# Antibody design against the minor capsid protein

The target is the minor capsid protein: MEDLQDVYCKVAAKSMDNPFKPGSVYKYSKDLNLVYDADGIPHTLGTFENHGPLEAHVDYFDAKSPVLAMFVEV

The starting antibody Fv, numbered sequentially along each chain: VH: QVQLVQSGAEVKKTGSSVKVSCKASGYNFNNMFLHWVRQAPGQALEWMGHFAVSSNTAKYNDKFKGRVTLTVDRSMSTAYMELSSLRSEDTAMYYCKTVHDDLEYWGQGTMVTVSS VL: DIVMTQSPDSLAVSLGERATINCKSSQSLLESSLQINFLTWYQQKPGQPPKLLIYWASNRESGVPDRFSGSGSGTDFTLTISSLQAEDVAVYYCQNDYTLILTFGQGTKVEIK

Structure prediction before any mutation:
């Protein structure tokens, strides 16, 4: 595994399909731009919502919903 | 339902250490992000640090630099806050808190009294 | 770190009158993509942990009476109690909820005049 960082789920859309819960910590690969849910399934983050090296915001974007989750670098 | 249960009140002498526990239930402990906050009598709330369980990493308020140690025991789903070199101004109520599924949870508080 | 500054430190208000508490942050708490102000208000009574009143600057937590309202954006926020009741005597805190380094205002003690 490459360098993984902790990211904190700050906001998540309420739906059955959203694997992310606000308040929980998940692993993020900066090199692959992927956040891993609790089952280890990778999800691609939207590049337009990044504010540099993940100090402030990491947004999760799904084609069905523009913003499914927002993450903050731990 | 998430619950945070803290250890009982402590009476300590200056120069000693105290270790407060915070047992979590109703949630996957490995995904928890816990804050420790204290409040001296009649004073404001003061953030001490936080702990990310999955990476086993802590971040501390610089005010407490070198005196606060945050740890966890995953097998007991318990977080610990240890404060060393106690001073009388460390007399305070100590809280753990977390967020799970957009809801905020606080422990009941642990009173630590430091006397000479 | 984001510094939170409340005013006043204390205030005395007659029953049924309006209480107004101000909170300023040293940096904006507005997340621009979601348009959320990450500012939390707490009420605290002696011997109890803080009780969440308002999240995201203006949203009342479930079970909080509608006489409590929050307003403001960016760096300037206000908690208003429209008609003070006896049970509202407490200390009120604003908290930065934008970063994972929690910072609190120094608190505002509200008393009945």
């Amino acid at each position: 595994m490459e360098d993984l960082q902790d990211v904190y789920c700050k906001v998540a859309a309420k739906s059955m399909d959203n694997p992310f819960k606000p308040g929980s910590v998940y692993k993020y690969s900066k090199d692959l731009n992927l956040v891993y849910d609790a089952d280890g399934i990778p999800h691609t983050l939207g590049t337009f919502e990044n504010h540099g090296p993940l100090e402030a915001h990491v947004d999760y974007f799904d084609a069905k919903s523009p913003v499914l989750a927002m993450f903050v670098e731990v | 339902q998430v619950q945070l249960v803290q250890s009982g009140a402590e009476v300590k002498k200056t120069g000693s250490s105290v270790k407060v526990s915070c047992k979590a239930s109703g949630y996957n402990f490995n995904n928890m992000f816990l804050h420790w906050v204290r409040q001296a009598p009649g004073q404001a709330l003061e953030w001490m640090g936080h702990f990310a369980v999955s990476s086993n990493t802590a971040k501390y308020n610089d005010k407490f630099k070198g005196r606060v140690t945050l740890t966890v025991d995953r097998s007991m789903s318990t977080a610990y806050m240890e404060l060393s070199s106690l001073r009388s101004e460390d007399t305070a109520m100590y809280y753990c808190k977390t967020v799970h599924d957009d809801l905020e949870y606080w422990g009941q508080g642990t009173m630590v009294t430091v006397s000479s | 770190d984001i510094v939170m500054t409340q005013s006043p430190d204390s205030l005395a208000v007659s029953l049924g009158e309006r209480a107004t508490i101000n909170c300023k942050s040293s940096q904006s708490l507005l997340e621009s993509s979601l348009q959320i102000n990450f500012l939390t208000w707490y009420q605290q009574k002696p011997g109890q942990p803080p009780k969440l009143l308002i999240y995201w600057a203006s949203n009342r937590e479930s079970g909080v009476p509608d006489r409590f309202s929050g307003s403001g954006s960016g760096t300037d926020f206000t908690l208003t109690i429209s008609s003070l009741q006896a049970e509202d005597v407490a200390v009120y805190y604003c908290q930065n909820d934008y970063t994972l380094i929690l910072t609190f205002g120094q608190g505002t003690k509200v008393e009945i005049k």

All structures and outcomes here come from computational prediction and assessment of the interface, not from experiment.

## The light-chain loops

The first candidate, light L34Q/F38L, comes out behind the starting design in the prediction. In CDR-L1, light Leu34 originally packs against target Val11, Val67 and Met70, and light Phe38 against target Lys10, Val11 and Met70. The polar glutamine keeps only Val67, while the smaller leucine just grazes Lys10. Uncovering this hydrophobic patch probably explains the setback.

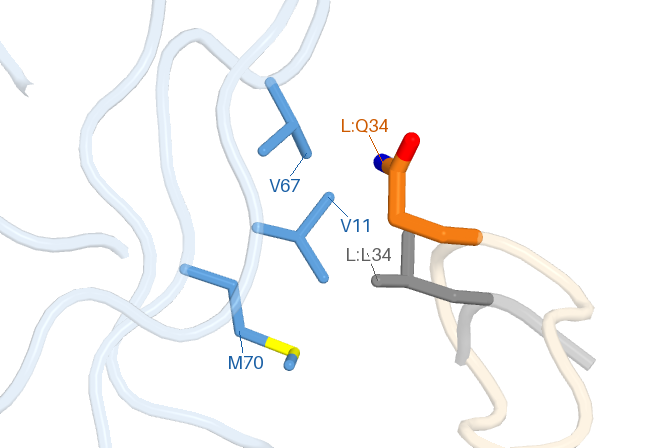
Light L34Q beside target Val11, Val67 and Met70, with the old side chain gray, the new one orange and target residues blue. These views use one predicted model apiece and draw its polar contacts as dashes; the text counts only contacts that most of the models share.

Light L34V/D97Y is predicted to finish about level with the start. Light Val34 retains target Val67 and Met70 but loses Val11. In CDR-L3, light Tyr97 trades the aspartate's salt bridge to target Lys10 for packing and a hydrogen bond with target Tyr8. Gains and losses may cancel, and the starting design remains the current lead.

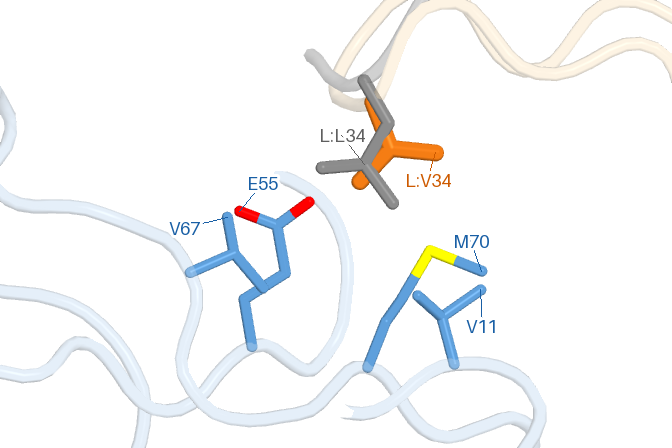
Light L34V with target Val11, Glu55, Val67 and Met70.

With heavy T57H/light L100K, the prediction falls far behind. Heavy His57 in CDR-H2 reaches target Val74, where threonine had no steady contact. However, light Leu100 in CDR-L3 had packed against target Tyr8, Val72 and Val74, and lysine replaces all this with a hydrogen bond to the backbone of target Glu73. A charged side chain seems ill suited to this nonpolar surface.

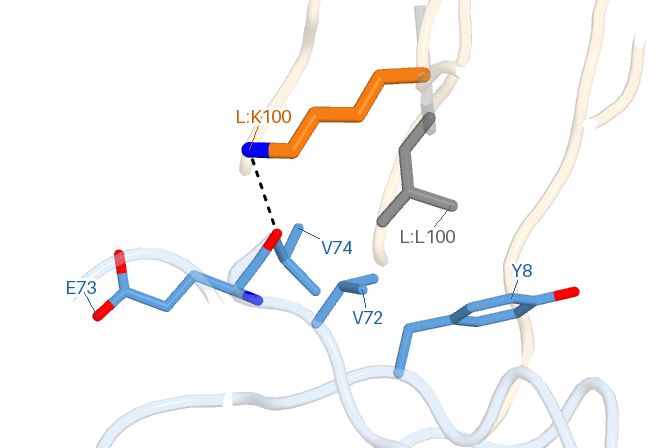
Light L100K with target Tyr8, Val72, Glu73 and Val74.

## CDR-H3 and its partner loops

Heavy V99T/light E31S leaves the prediction essentially unchanged. Threonine resembles valine in shape, and heavy Thr99 in CDR-H3 still rests on target Gly23. Light Ser31 in CDR-L1 gives up the glutamate's packing on target Met70 and only brushes target Glu55, though shedding a negative charge near that acid may compensate.

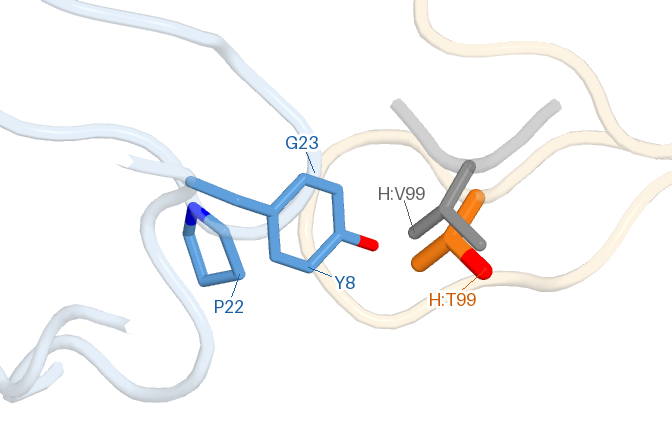
Heavy V99T near target Tyr8, Pro22 and Gly23.

Heavy S54A/D102L comes out behind. Heavy Ser54 in CDR-H2 hydrogen-bonds to target Asp6, which alanine cannot do without a hydroxyl. In CDR-H3, heavy Leu102 keeps the aspartate's packing and backbone hydrogen bond with target Pro22. The missing serine bond is the more visible loss, but the pair does not isolate it.

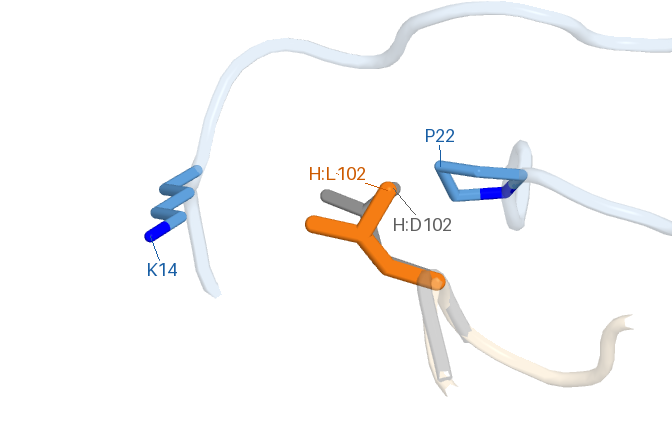
Heavy D102L near target Lys14 and Pro22.

The prediction puts heavy D101N/light F38L behind the current lead. Heavy Asn101 preserves the backbone hydrogen bond to target Pro22, whereas light Leu38 makes no steady target contact. Both candidates containing light F38L trail, suggesting that the broad aromatic ring is needed to cover target Lys10, Val11 and Met70.

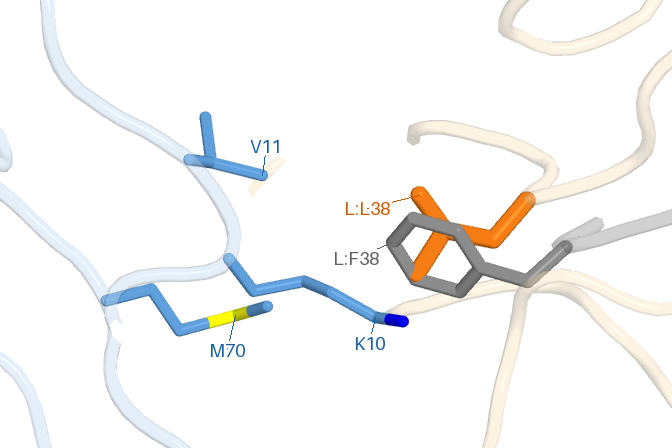
Light F38L with target Lys10, Val11 and Met70.

## CDR-H1 and the surface around target Val25

Heavy N31Y/V99R comes out ahead in the prediction. In CDR-H1, heavy Tyr31 keeps the asparagine's backbone hydrogen bond to target Val25 and adds packing on target Ala38. Heavy Arg99 still lies against target Gly23 and is long enough to hydrogen-bond to the backbone of target Lys10. Either extension could help, despite a lost backbone bond between heavy Asp102 and target Pro22. Both substitutions enter the current lead.

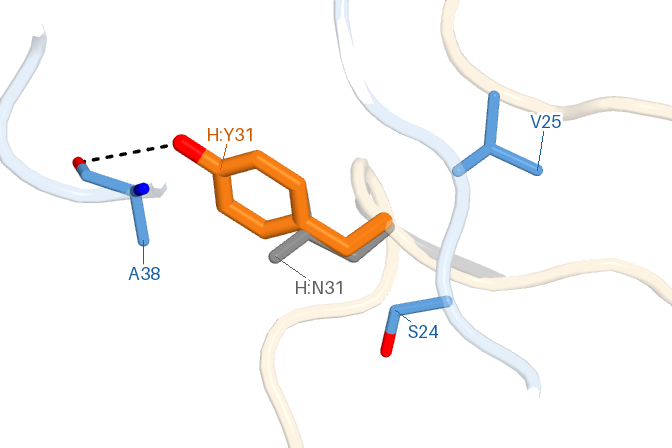
Heavy N31Y beside target Ser24, Val25 and Ala38.

Heavy F33K/light L34T lands far behind, and its placement on the target is too uncertain to assign contacts. In the current lead, heavy Phe33 of CDR-H1 covers target Tyr8, Val25 and Val74, while light Leu34 covers target Val11, Val67 and Met70. Introducing charge at one hydrophobic patch and polarity at the other plausibly undermines both anchors.

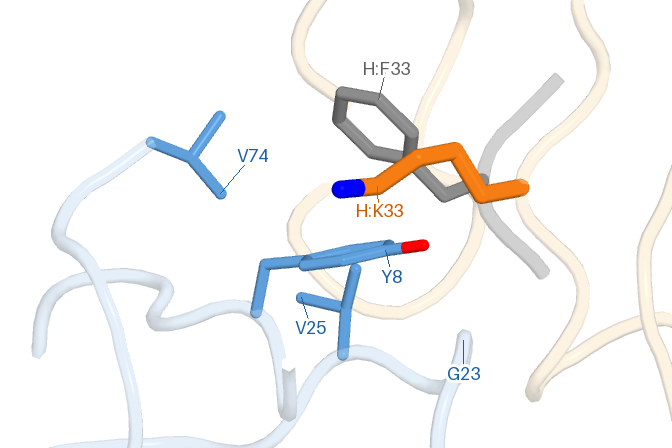
Heavy F33K, laid onto the earlier design's pose, with target Tyr8, Gly23, Val25 and Val74.

## The acidic sites at target Asp6 and Glu55

The candidate heavy S55L/light E31Y moves ahead in the prediction. In CDR-H2, heavy Leu55 gives up the serine's side-chain hydrogen bond to target Asp6 but keeps the backbone one, and packs across target Leu4, Gln5, Asp6 and Lys27. Heavy Thr57 now hydrogen-bonds to that aspartate too. Light Tyr31 replaces a likely repulsion from target Glu55 with a hydrogen bond and packing, while retaining target Met70. These gains apparently outweigh the loss of heavy Arg99's bond to target Lys10, and both substitutions are carried forward.

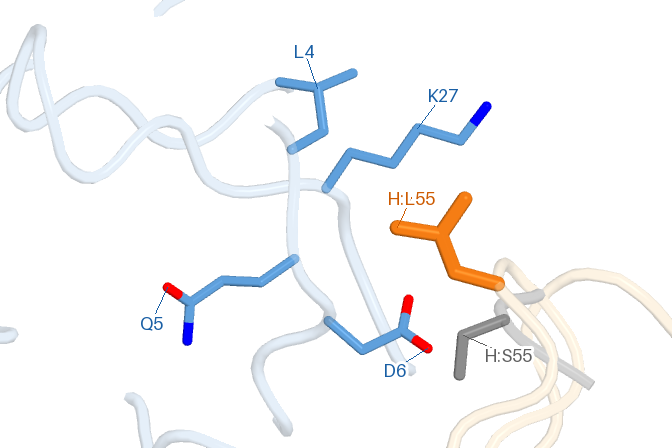
Heavy S55L against target Leu4, Gln5, Asp6 and Lys27.

Heavy L55Y/light F38S drops far behind the current lead. Heavy Tyr55 touches the same target residues as leucine. Light Ser38 exchanges the phenylalanine's packing for a hydrogen bond to target Lys10, and light Tyr31 loses its bond to target Glu55. The light-chain losses offer the likelier explanation, consistent with the earlier removals of this ring.

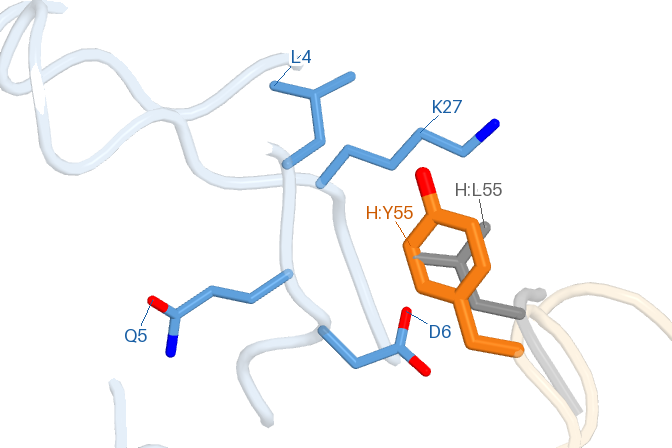
Heavy L55Y against target Leu4, Gln5, Asp6 and Lys27.

## The hydrophobic center and the target lysines

For heavy F33L/D101E, the prediction comes out ahead. Heavy Leu33 covers target Tyr8, Val25 and Val74 as phenylalanine did. Heavy Glu101, one carbon longer than aspartate, keeps the backbone bond to target Pro22 and adds packing and a salt bridge with target Lys21. Heavy Asp102 leaves that proline and pairs with target Lys14, and heavy Arg99 regains its bond to target Lys10. Better charge pairing probably contributes, and this candidate becomes the current lead.

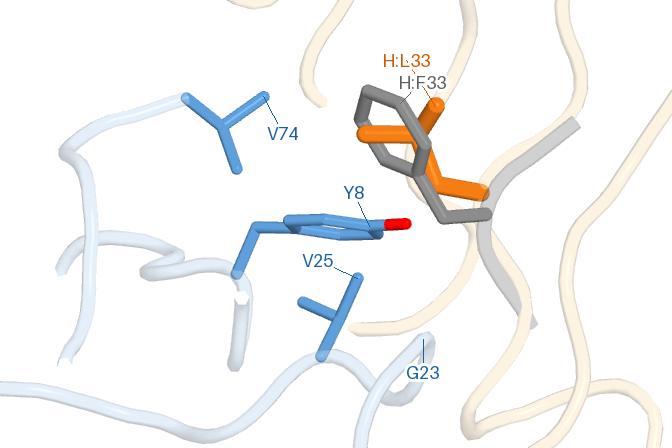
Heavy F33L with target Tyr8, Gly23, Val25 and Val74.

Heavy L33I/light Y31K comes out far behind, with no reliable model of how it docks. Isoleucine branches closer to the backbone and may fit poorly where heavy Leu33 meets target Tyr8, Val25 and Val74. Lysine could in principle pair with target Glu55, but lacks the ring that light Tyr31 lays on Glu55 and Met70. Both explanations are speculative.

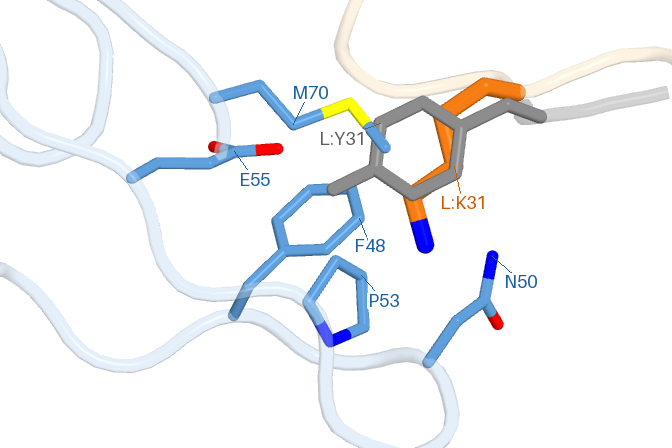
Light Y31K near target Phe48, Asn50, Pro53, Glu55 and Met70.

Heavy R99E/E101W also trails by a wide margin. Heavy Glu99 forms a salt bridge with target Lys10, but loses the arginine's bond to that residue's backbone and its packing on target Gly23. Heavy Trp101 packs on target Pro22 while giving up the backbone bond there and all contact with target Lys21. One new ion pair seems insufficient to offset this rearrangement.

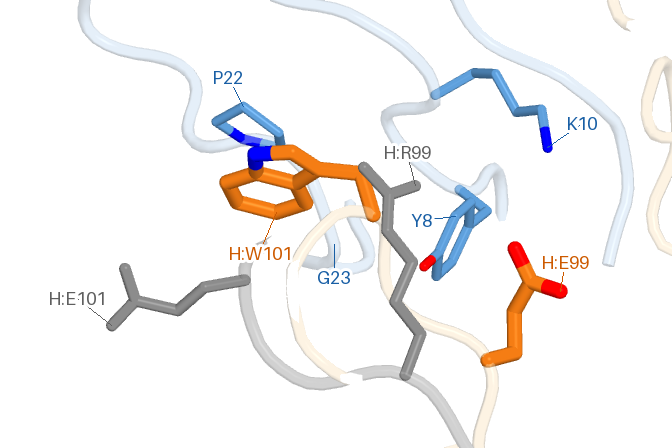
Heavy R99E/E101W, with the old binder laid onto the new pose, near target Tyr8, Lys10, Pro22 and Gly23.

## Contacts across both chains

Light Y31D/L100I finishes behind in the prediction. Light Asp31 hydrogen-bonds to target His51 but abandons the tyrosine's contacts with target Glu55 and Met70. Light Ile100 retains the leucine's three partners, although heavy Leu33 loses target Val25 and Val74. Reduced packing by both chains may account for the result.

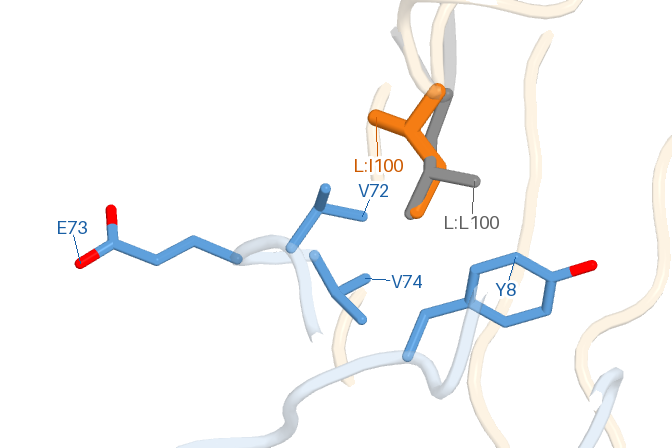
Light L100I with target Tyr8, Val72, Glu73 and Val74.

The prediction places heavy L55T/E101G far behind. Heavy Thr55 hydrogen-bonds to and packs on target Asp6, but misses Leu4, Gln5 and Lys27, and nearby heavy Ala52 loses its packing. Heavy Gly101 keeps the backbone bond to target Pro22 but has no side chain for target Lys21. Both positions appear to need more reach.

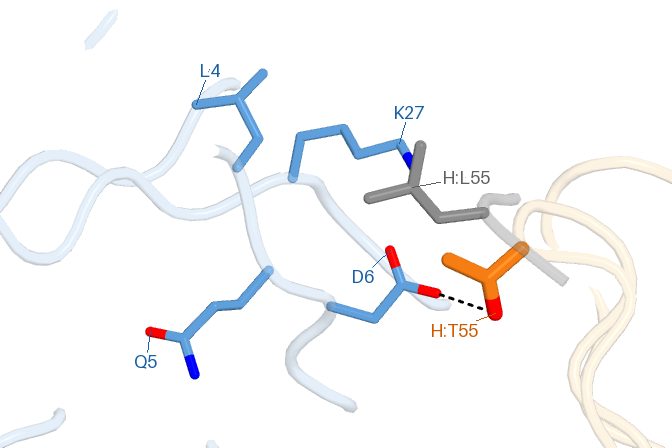
Heavy L55T beside target Leu4, Gln5, Asp6 and Lys27.

Heavy E101R/light Y31N comes out behind the current lead. Heavy Arg101 still packs on target Lys21, but the salt bridge becomes a meeting of positive charges. Light Asn31 loses target Glu55 and scarcely reaches target Met70. Repulsion and lost packing probably both contribute.

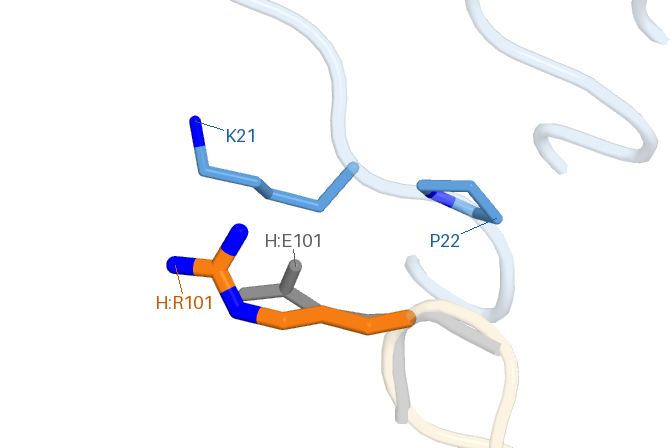
Heavy E101R with target Lys21 and Pro22.

## What this target asks of a binder

The best design overall carries heavy N31Y/F33L/S55L/V99R/D101E and light E31Y. It comes out far ahead of the start, with a confidently predicted interface.

Its sequence is: VH: QVQLVQSGAEVKKTGSSVKVSCKASGYNFNYMLLHWVRQAPGQALEWMGHFAVSLNTAKYNDKFKGRVTLTVDRSMSTAYMELSSLRSEDTAMYYCKTRHEDLEYWGQGTMVTVSS VL: DIVMTQSPDSLAVSLGERATINCKSSQSLLYSSLQINFLTWYQQKPGQPPKLLIYWASNRESGVPDRFSGSGSGTDFTLTISSLQAEDVAVYYCQNDYTLILTFGQGTKVEIK

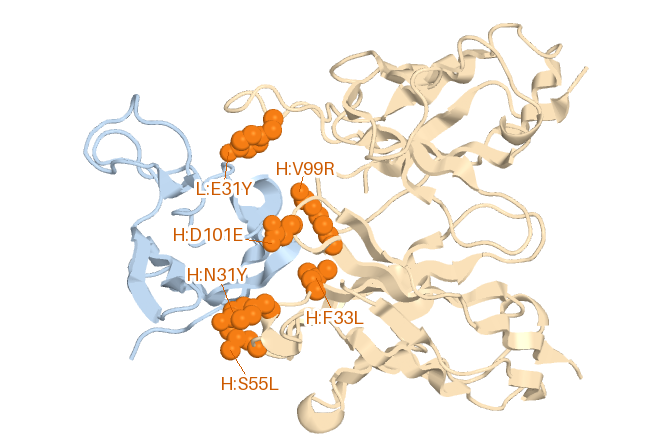
The whole final complex, with the target pale blue, the binder pale orange and side chains that differ from the start as orange spheres.

Because substitutions came in pairs, preferences at individual positions are inferences. The predictions favor hydrophobic cover on two target patches. Heavy Leu33 (or phenylalanine) and light Leu100 share the surface formed by target Tyr8, Val25, Val72 and Val74. Light Leu34 and the aromatic light Phe38 cover the surface around target Val11, Val67 and Met70.

Around these patches, the predictions favor side chains with reach: heavy Tyr31 toward target Ala38, heavy Leu55 across target Leu4 and Lys27, and heavy Arg99 toward the backbone of target Lys10. The target's Asp6 and Glu55 suit hydroxyl donors, notably heavy Ser54 and light Tyr31, respectively. Its Lys21, Lys14 and Lys10 pair with acids at heavy 101, heavy 102 and light 97, although tyrosine appears tolerated at the last.

The predictions argue against lysine at heavy 33 or light 100, smaller side chains at light 38, and replacing light Tyr31 with a charged or short polar residue. They also disfavor a short side chain at heavy 55, a positive charge facing target Lys21, and trading broad packing for a lone hydrogen bond.